The target is RAC1 from Mytilus.

Target sequence: MDRIQVKCVVMGDIKVGKTSLIMTYAYNIFQEEDIPLVFDFKTTVTANDKAVDLVLWDTCGSEDYNKLRPLSLPDTDVFFVCFSLNDPDSFDFIEQKCYPDIKLLCPNALTLLVGTKKDLINIGQNEQETREKDTSNLYAYKQGINLAERIQAVKYIECSAKTGEGIQSVLEEAIKCVFDKTKRFKKNNSKCNLL

Starting minibinder sequence: DRRRRRAIIRFIARIFVYYVERNDEDLLEALEEVILELDDEDFDFFLKFVKDLLKGSDEESFRKVPRYLRRLIRKRRRRR

Predicted complex (target, then binder):
């Protein structure tokens, strides 16, 4: 069976749930406790009659990780660029930090924009709050679509690691966009600047 | 904290194995500089974790990774 490797790196501001997302793929259970500082996951799935070795790597903002961050990005096939749907600062972080870093270090990598914690934005407390929530959610969704276009993301996906909504779609789209890419040079096109 | 440090060292071990498997010498050399700065306890933990990763690895990695580990150990001894 033909075999390919797909390296995914999860980026985003602190507390958007990056590590929880990867752990949900690994354990099929949402975890709120004992979340490690950084986590990674490797698995094999079958797609398009090939064995896909899927590697998901976390990132973190710890000082101890700063030396590793530029060494962990090379050869990335897809970035999951994450913001929390209930945190506007995490949305702004995408253009202020994540996208510039990707363009500097891995300009040819594919990008998925991922809005996390969808479970926290779907609840209205009363009828008036429900109407205000629906309007705000529509506006936020349009902002996500517009951001995806500005950062040239392949797709915008909203998800919740807590409820499982959208979680599998992120993984499926990552694999799909790698297969859709017409040309791929292993090291020369995905090589990143060191330090 | 010890738990945080060990999580980072575990991740270093996975990155090391990944770049050995891809034969990416430039990135391996850069990563080795980070590994060579670990203290003795953390370096021993790194070695242990790499060896644990090999238990589930394919045949090519099982042959390649020990060669790169021996190279790393020799480099560490020379710096002492």
């Amino acid at each position: 069976m033909d075999r390919i490797q797909v390296k995914c790196v999860v980026m985003g501001d602190i507390k958007v749930g990056k590590t929880s997302l990867i752990m949900t793929y690994a354990y099929n259970i949402f975890q709120e406790e004992d979340i490690p500082l950084v986590f990674d996951f490797k698995t094999t799935v079958t797609a398009n009659d090939k064995a896909v070795d899927l590697v998901l790597w976390d990132t973190c903002g710890s000082e101890d990780y700063n030396k590793l961050r530029p060494l962990s990005l090379p050869d990335t096939d897809v970035f999951f660029v994450c913001f929390s749907l209930n945190d506007p600062d995490s949305f702004d972080f995408i253009e202020q930090k994540c996208y510039p870093d990707i363009k500097l270090l891995c300009p040819n990598a594919l990008t998925l924009l991922v809005g996390t914690k969808k479970d926290l934005i779907n609840i209205g407390q009363n009828e008036q709050e429900t109407r205000e929530k629906d309007t705000s959610n529509l506006y936020a969704y349009k902002q996500g679509i517009n951001l995806a276009e500005r950062i040239q993301a392949v797709k915008y996906i909203e998800c919740s690691a807590k409820t499982g909504e959208g979680i599998q779609s992120v993984l499926e789209e990552a694999i799909k966009c790698v297969f859709d890419k017409t040309k791929r040079f292993k090291k020369n096109n995905s090589k990143c600047n060191l330090l | 904290d010890r738990r945080r440090r060990r999580a980072i060292i575990r991740f270093i071990a996975r990155i090391f194995v990944y770049y050995v498997e891809r034969n990416d010498e430039d990135l391996l050399e850069a990563l080795e500089e980070v590994i060579l700065e670990l203290d003795d306890e953390d370096f021993d933990f790194f070695l242990k974790f790499v060896k644990d990763l090999l238990k589930g690895s394919d045949e090519e990695s099982f042959r390649k990774v020990p060669r790169y580990l021996r190279r790393l150990i020799r480099k560490r001894r020379r710096r002492r």

Every structure and effect described here comes from computational prediction, with no binding measured in the laboratory.

Round 1 changes the binder's first helix, with Y to F at position 19 and R to M at position 22. Y19 hydrogen-bonds to the backbone of the target's L71, while R22 hydrogen-bonds to the target's Q5 and forms a salt bridge with its D75. The variant is a far poorer predicted binder and cannot be placed reliably on the target. Both mutations remove polar groups, so lost anchoring is a likely cause, though their effects cannot be separated.

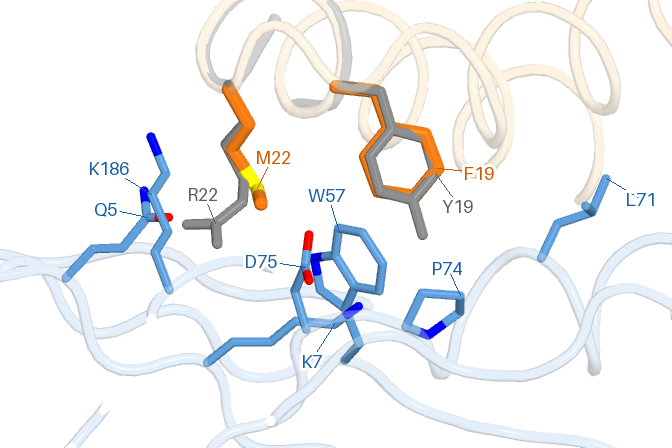
Y to F at position 19 and R to M at position 22, overlaid on the earlier pose near target Q5, L71 and D75, with old side chains gray, new ones orange and target residues blue. Only one of the repeated predictions is pictured each time, with dashes for its possible hydrogen bonds; the text goes by what most predictions agree on, which may be fewer bonds.

Round 2 tries R to Y at position 3 and V to F at position 34. Binder R3 only grazes the target's D34, and binder V34, in the second helix, lightly touches its L68 and L71. This design ranks worse, with an uncertain binding position. A phenyl ring may be too bulky at 34, but such faint original contacts explain little.

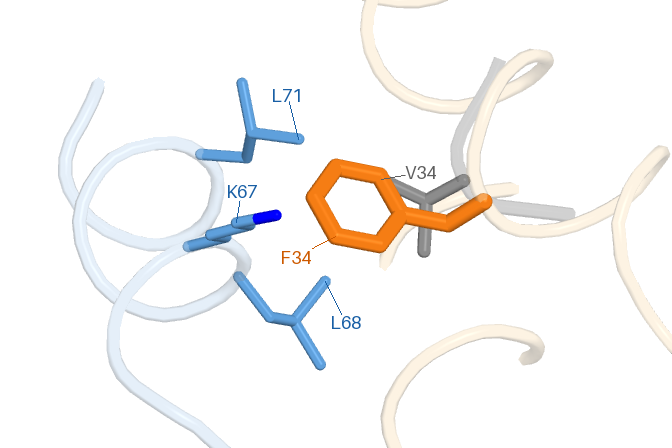
V to F at position 34, beside target K67, L68 and L71.

Round 3 makes a single mutation, Y to R at position 18. The tyrosine lies against the target's Q5, K7 and W57 and hydrogen-bonds to Q5. The change is predicted to destabilize the complex greatly, and no dependable pose emerges. Arginine probably cannot replace the ring's packing, and it would bring a positive charge close to the target's K7.

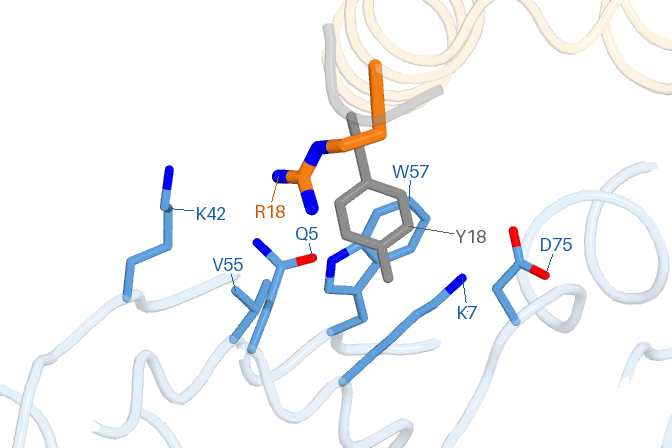
Y to R at position 18, with target Q5, K7 and W57.

Round 4 replaces the same tyrosine, and its contacts with target Q5, K7 and W57, through Y to L at position 18. The design is predicted to bind much worse, again without a settled pose. Leucine is uncharged, so repulsion cannot be the whole story here. The site appears to need tyrosine's flat ring, perhaps with its hydroxyl.

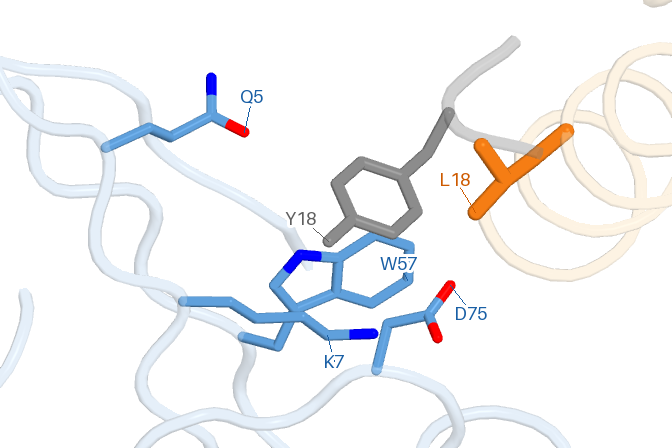
Y to L at position 18, with target Q5, K7 and W57.

Round 5 combines F to L at position 11, E to P at position 21 and L to M at position 31. Binder F11 nestles among the target's V38, D40, W57 and Y65, E21 brushes the target's K42, and L31 rests on its L71. The combination ranks far worse and has no trustworthy placement. Leucine may underfill the space at 11, and proline could distort the first helix.

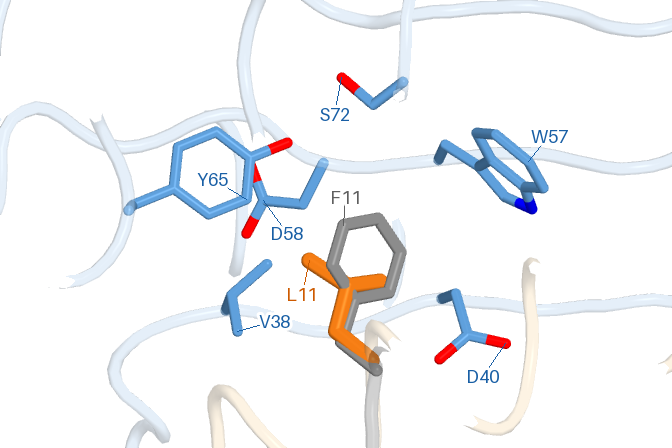
F to L at position 11, overlaid on the earlier pose among target V38, D40, W57 and Y65.

Round 6 brings F to Y at position 11, Y to A at position 18 and Y to L at position 19. These binder rings contact the target's V38, D40, W57 and Y65, its Q5, K7 and W57, and its L71 backbone, respectively. The result is a much poorer predicted binder whose pose is unresolved. Losing Y18 could suffice, judging by the single mutations there, so this says little about the other positions.

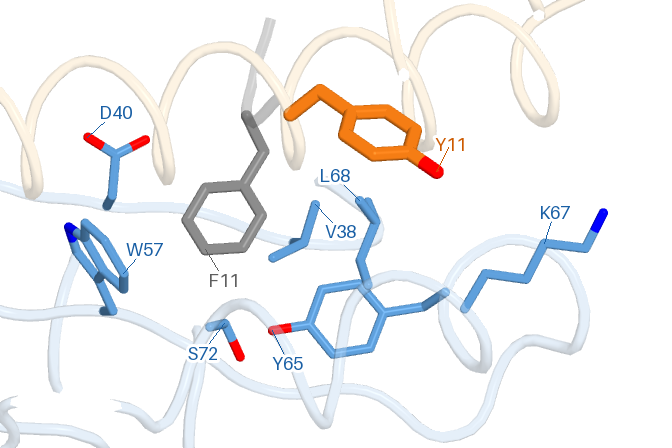
F to Y at position 11, overlaid on the earlier pose near target V38, W57 and Y65.

Round 7 is A to E at position 7, where the alanine has no consistent contact with the target. The design ranks about the same, and the starting sequence remains the running best. Binder E7 reaches the target's P36 and hydrogen-bonds to the backbone of its L37. Binder F11 and I15 also pick up the target's L68, and I15 its S72. The cost of drawing a charged group out of water may offset these additions.

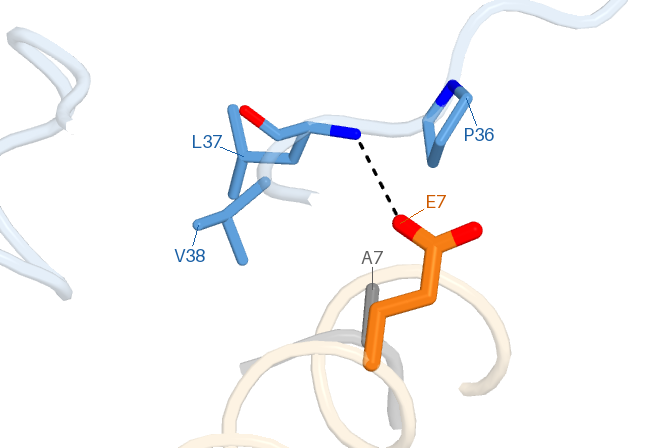
A to E at position 7, by target P36, L37 and V38.

Round 8 changes I to M at position 12, a first-helix residue resting on the target's L68. The mutation is predicted to stabilize the complex, and this design becomes the running best. M12 keeps the contact, while binder I15 now meets the target's L68 and S72. Flexible, unbranched methionine may fit the leucine more comfortably. The I15 contacts also appeared in round 7 without benefit, so they are unlikely to explain the gain alone.

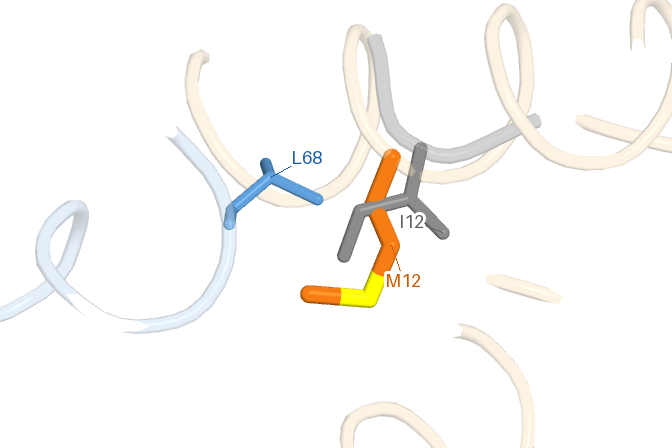
I to M at position 12, against target L68.

Round 9 makes R to M at position 4, I to A at position 8 and Y to N at position 19. Binder R4 leans on the target's L37, I8 on its L37, D64 and Y65, and Y19 bonds to its L71 backbone. Predicted binding is far worse, with no clear docking position. Alanine probably leaves a gap, and asparagine may be too short to reach that backbone, but none of the mutations is tested alone.

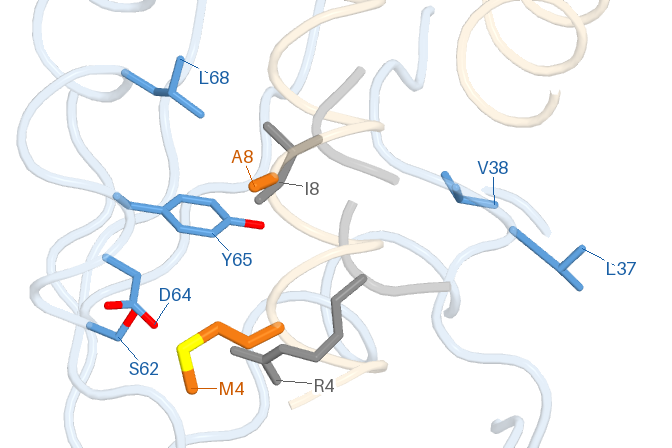
I to A at position 8 and R to M at position 4, near target L37, D64 and Y65.

Round 10 pairs Y to L at position 19 with R to H at position 22, replacing the binder's links to the target's L71 backbone, Q5 and D75. The pair is predicted to destabilize the complex severely, leaving its arrangement uncertain. Leucine's side chain cannot hydrogen-bond, and histidine is shorter than arginine and mostly neutral. As in round 1, this end of the helix seems to depend on long polar side chains.

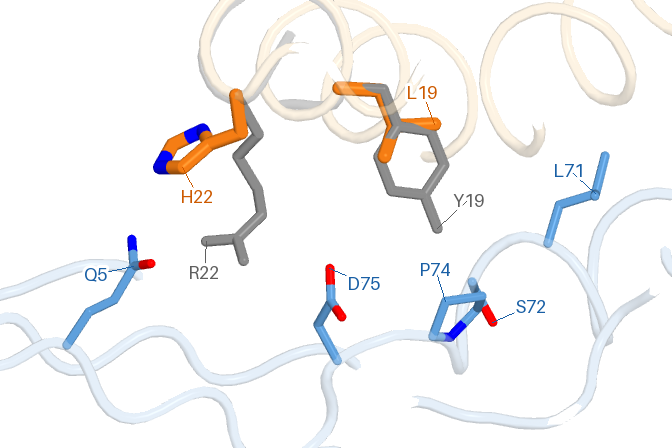
Y to L at position 19 and R to H at position 22, overlaid on the earlier pose by target Q5, L71 and D75.

Round 11 tests A to V at position 7 and E to Q at position 37. In the running best, A7 skims the target's L37 and V38, and binder E37 forms a salt bridge with the target's K67. The variant ranks worse. V7 packs against the target's L37, while Q37 keeps a hydrogen bond to K67. Giving up the charge pair may be costly, as may valine's weaker preference for helices.

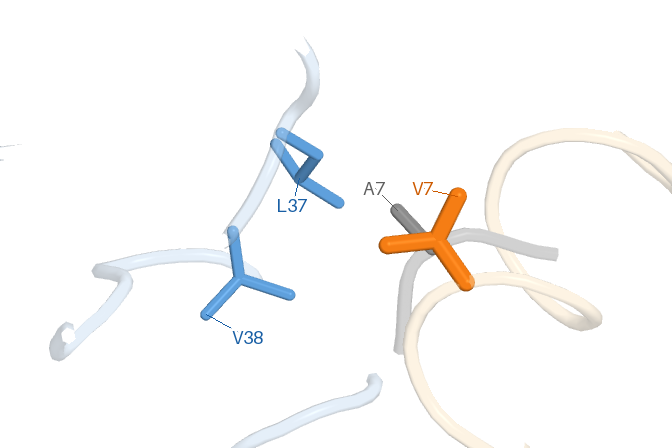
A to V at position 7, next to target L37 and V38.

Round 12 involves F to Y at position 11, R to M at position 22 and E to D at position 37. Binder F11 touches the target's V38, D40, W57, Y65 and S72, while R22 engages its Q5 and D75, and E37 its K67. This is a far poorer predicted binder, lacking a credible pose. A buried hydroxyl at 11, lost polar bonds at 22 and a shorter reach at 37 could each contribute.

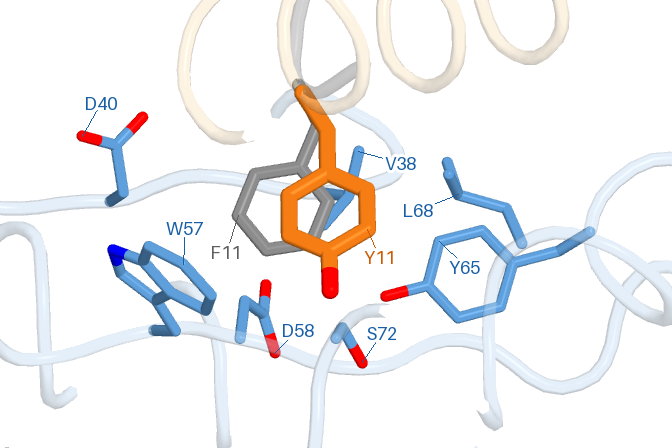
F to Y at position 11, overlaid on the earlier pose amid target V38, D40, W57, Y65 and S72.

Round 13 makes D to A at position 26, in the second helix, and L to E at position 53, in the third. Neither original residue touches the target consistently. The design is predicted to bind better and takes over as the running best, carrying both mutations forward with M12. Binder E53 forms a salt bridge with the target's K42, A26 stays off the interface, and F11 loses the target's S72. The new charge pair is a plausible reason, although alanine may also steady its helix.

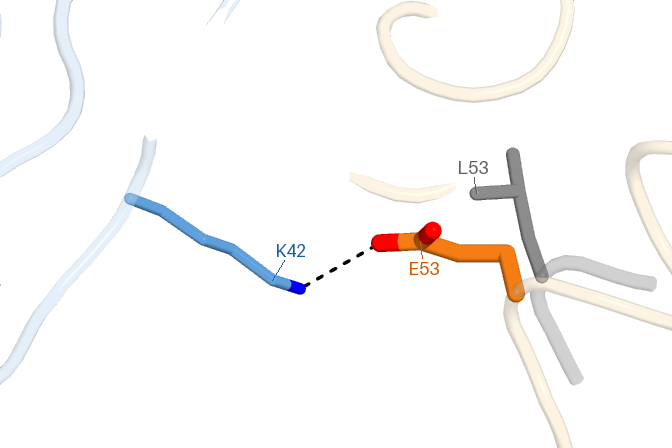
L to E at position 53, with target K42.

Round 14 applies A to E at position 7 to this new running best, where the alanine only glances off the target's P36, L37 and V38. Predicted binding is essentially unchanged, and the mutation is not kept. E7 again lies on the target's P36 and bonds to its L37 backbone, showing that a reproducible contact need not bring a gain.

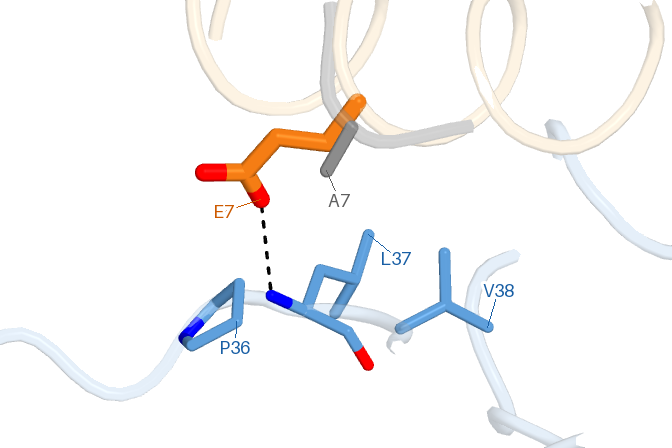
A to E at position 7, alongside target P36, L37 and V38.

Round 15 isolates F to N at position 11, replacing the ring held among the target's V38, D40, W57 and Y65. The design ranks far worse. N11 touches the target's V38, Y65 and L68 and hydrogen-bonds to its D40 and Y65, but no longer reaches W57. Binder A30 also slips off the target's L71. Hydrogen bonds apparently cannot substitute for a large nonpolar ring in this pocket.

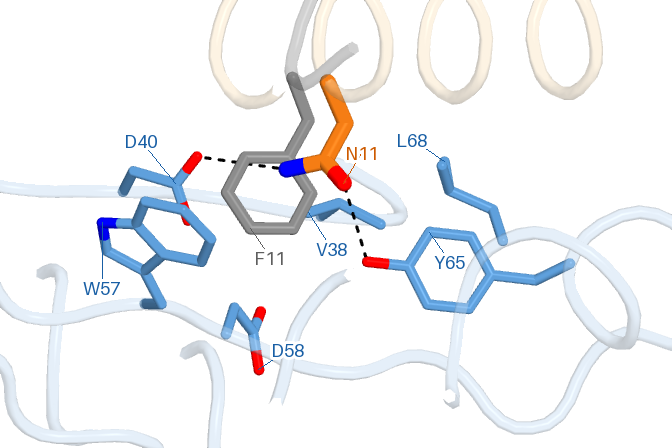
F to N at position 11, among target V38, D40, W57, Y65 and L68.

Round 16 joins F to Y at position 11, A to M at position 30 and E to M at position 37. Binder F11 fills the pocket by the target's W57, A30 sits against its L71, and E37 packs and pairs with its K67. Together the mutations are predicted to destabilize the complex greatly, and the binder finds no firm position. Crowding at 30 and the lost charge at 37 are possible causes. Every variant with Y11 fares badly, though always alongside other changes.

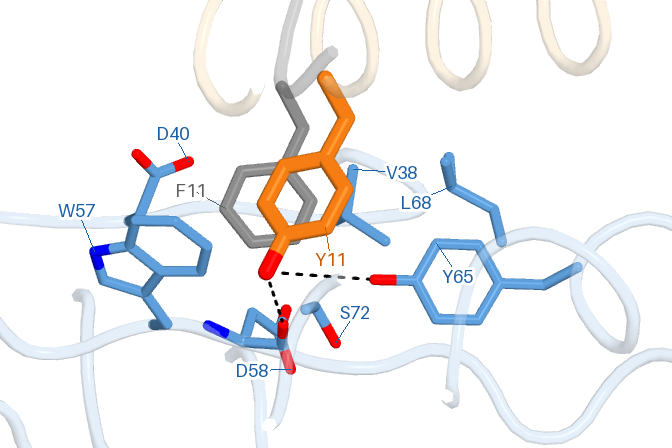
F to Y at position 11, near target V38, D40, W57 and Y65.

Round 17 introduces A to R at position 7, Y to R at position 19 and L to F at position 27. Binder A7 lightly contacts the target's P36, L37 and V38, Y19 bonds to its L71 backbone, and L27 rests on its P74 and L194. The variant is a poorer predicted binder. R7 packs on the target's L37 and pairs with its D58, and F27 adds its L71. R19 keeps the backbone bond, adds one to the target's P74 and pairs with its D75, but approaches the like charge of its K7. Meanwhile binder R4 and I8 lose the target's L37, and F11 trades V38 for L68 and S72. Repulsion and this shifted packing may outweigh the new bonds.

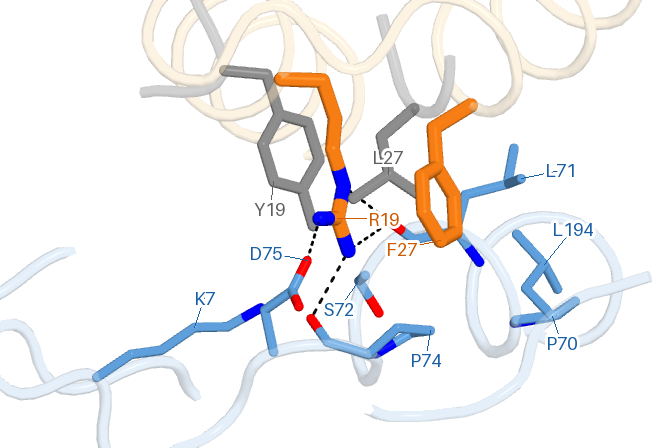
Y to R at position 19 and L to F at position 27, with target K7, L71, P74, D75 and L194.

Round 18 combines A to E at position 7, R to M at position 14 and D to R at position 24. Binder A7 grazes the target's P36, L37 and V38, R14 forms a salt bridge with its D40, and D24, in a loop, lies near its D75. The design ranks better and becomes the running best with all three mutations. E7 makes its usual contacts, M14 packs on the target's D40 and W57, and R24 forms a salt bridge with its D75. Binder R4 also bonds to the target's I35 backbone, and F11 reaches its F39. Since E7 alone was neutral, the gain probably involves turning repulsion into attraction at 24, added packing at 14, or both.

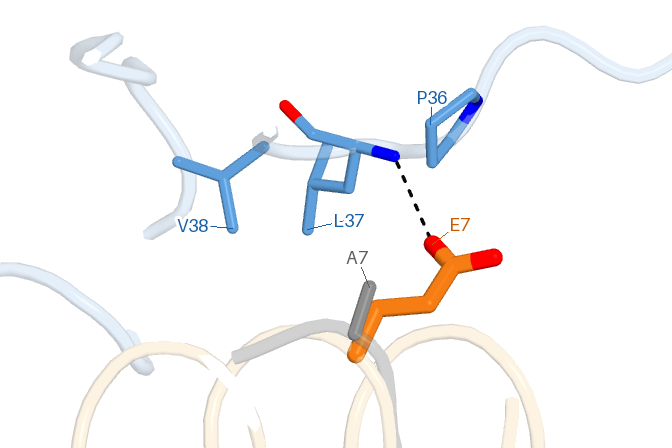
A to E at position 7, shown with target P36, L37 and V38.

The round 18 design is the best overall. It carries E7, M12, M14, R24, A26 and E53, has a confidently modelled interface and is a far better predicted binder than the start.

Final sequence: DRRRRREIIRFMAMIFVYYVERNREALLEALEEVILELDDEDFDFFLKFVKDELKGSDEESFRKVPRYLRRLIRKRRRRR

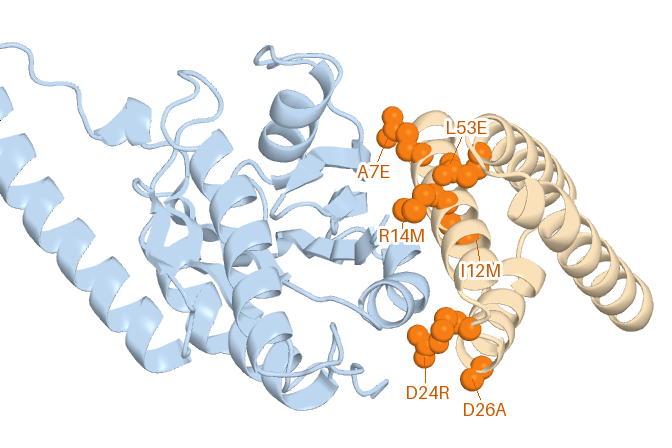
The final complex, with the target pale blue, the binder pale orange and side chains that differ from the start as orange spheres.

The predictions favor a first helix that presents aromatic rings to the target's W57 region, with F at position 11 and Y at position 18. These have the clearest support, since single replacements at either rank far worse. Around them, the favored binder has nonpolar side chains: M12 on the target's L68, which helps by itself, along with I8 on its L37 and Y65, and M14 and I15 on its W57. The second helix covers the target's L71 and P74 with L27, A30 and L31.

At the edges, the predictions favor long side chains that can hydrogen-bond, with binder Y19 reaching the target's L71 backbone and R22 its Q5. They also favor complementary charges, with binder R24, E37 and E53 facing the target's D75, K67 and K42, although this evidence comes from combined mutations. Avoid shrinking the rings or putting a polar group at 11, and be wary of positive charge near the target's K7, negative charge near its D75, and extra bulk at binder positions 30 and 34.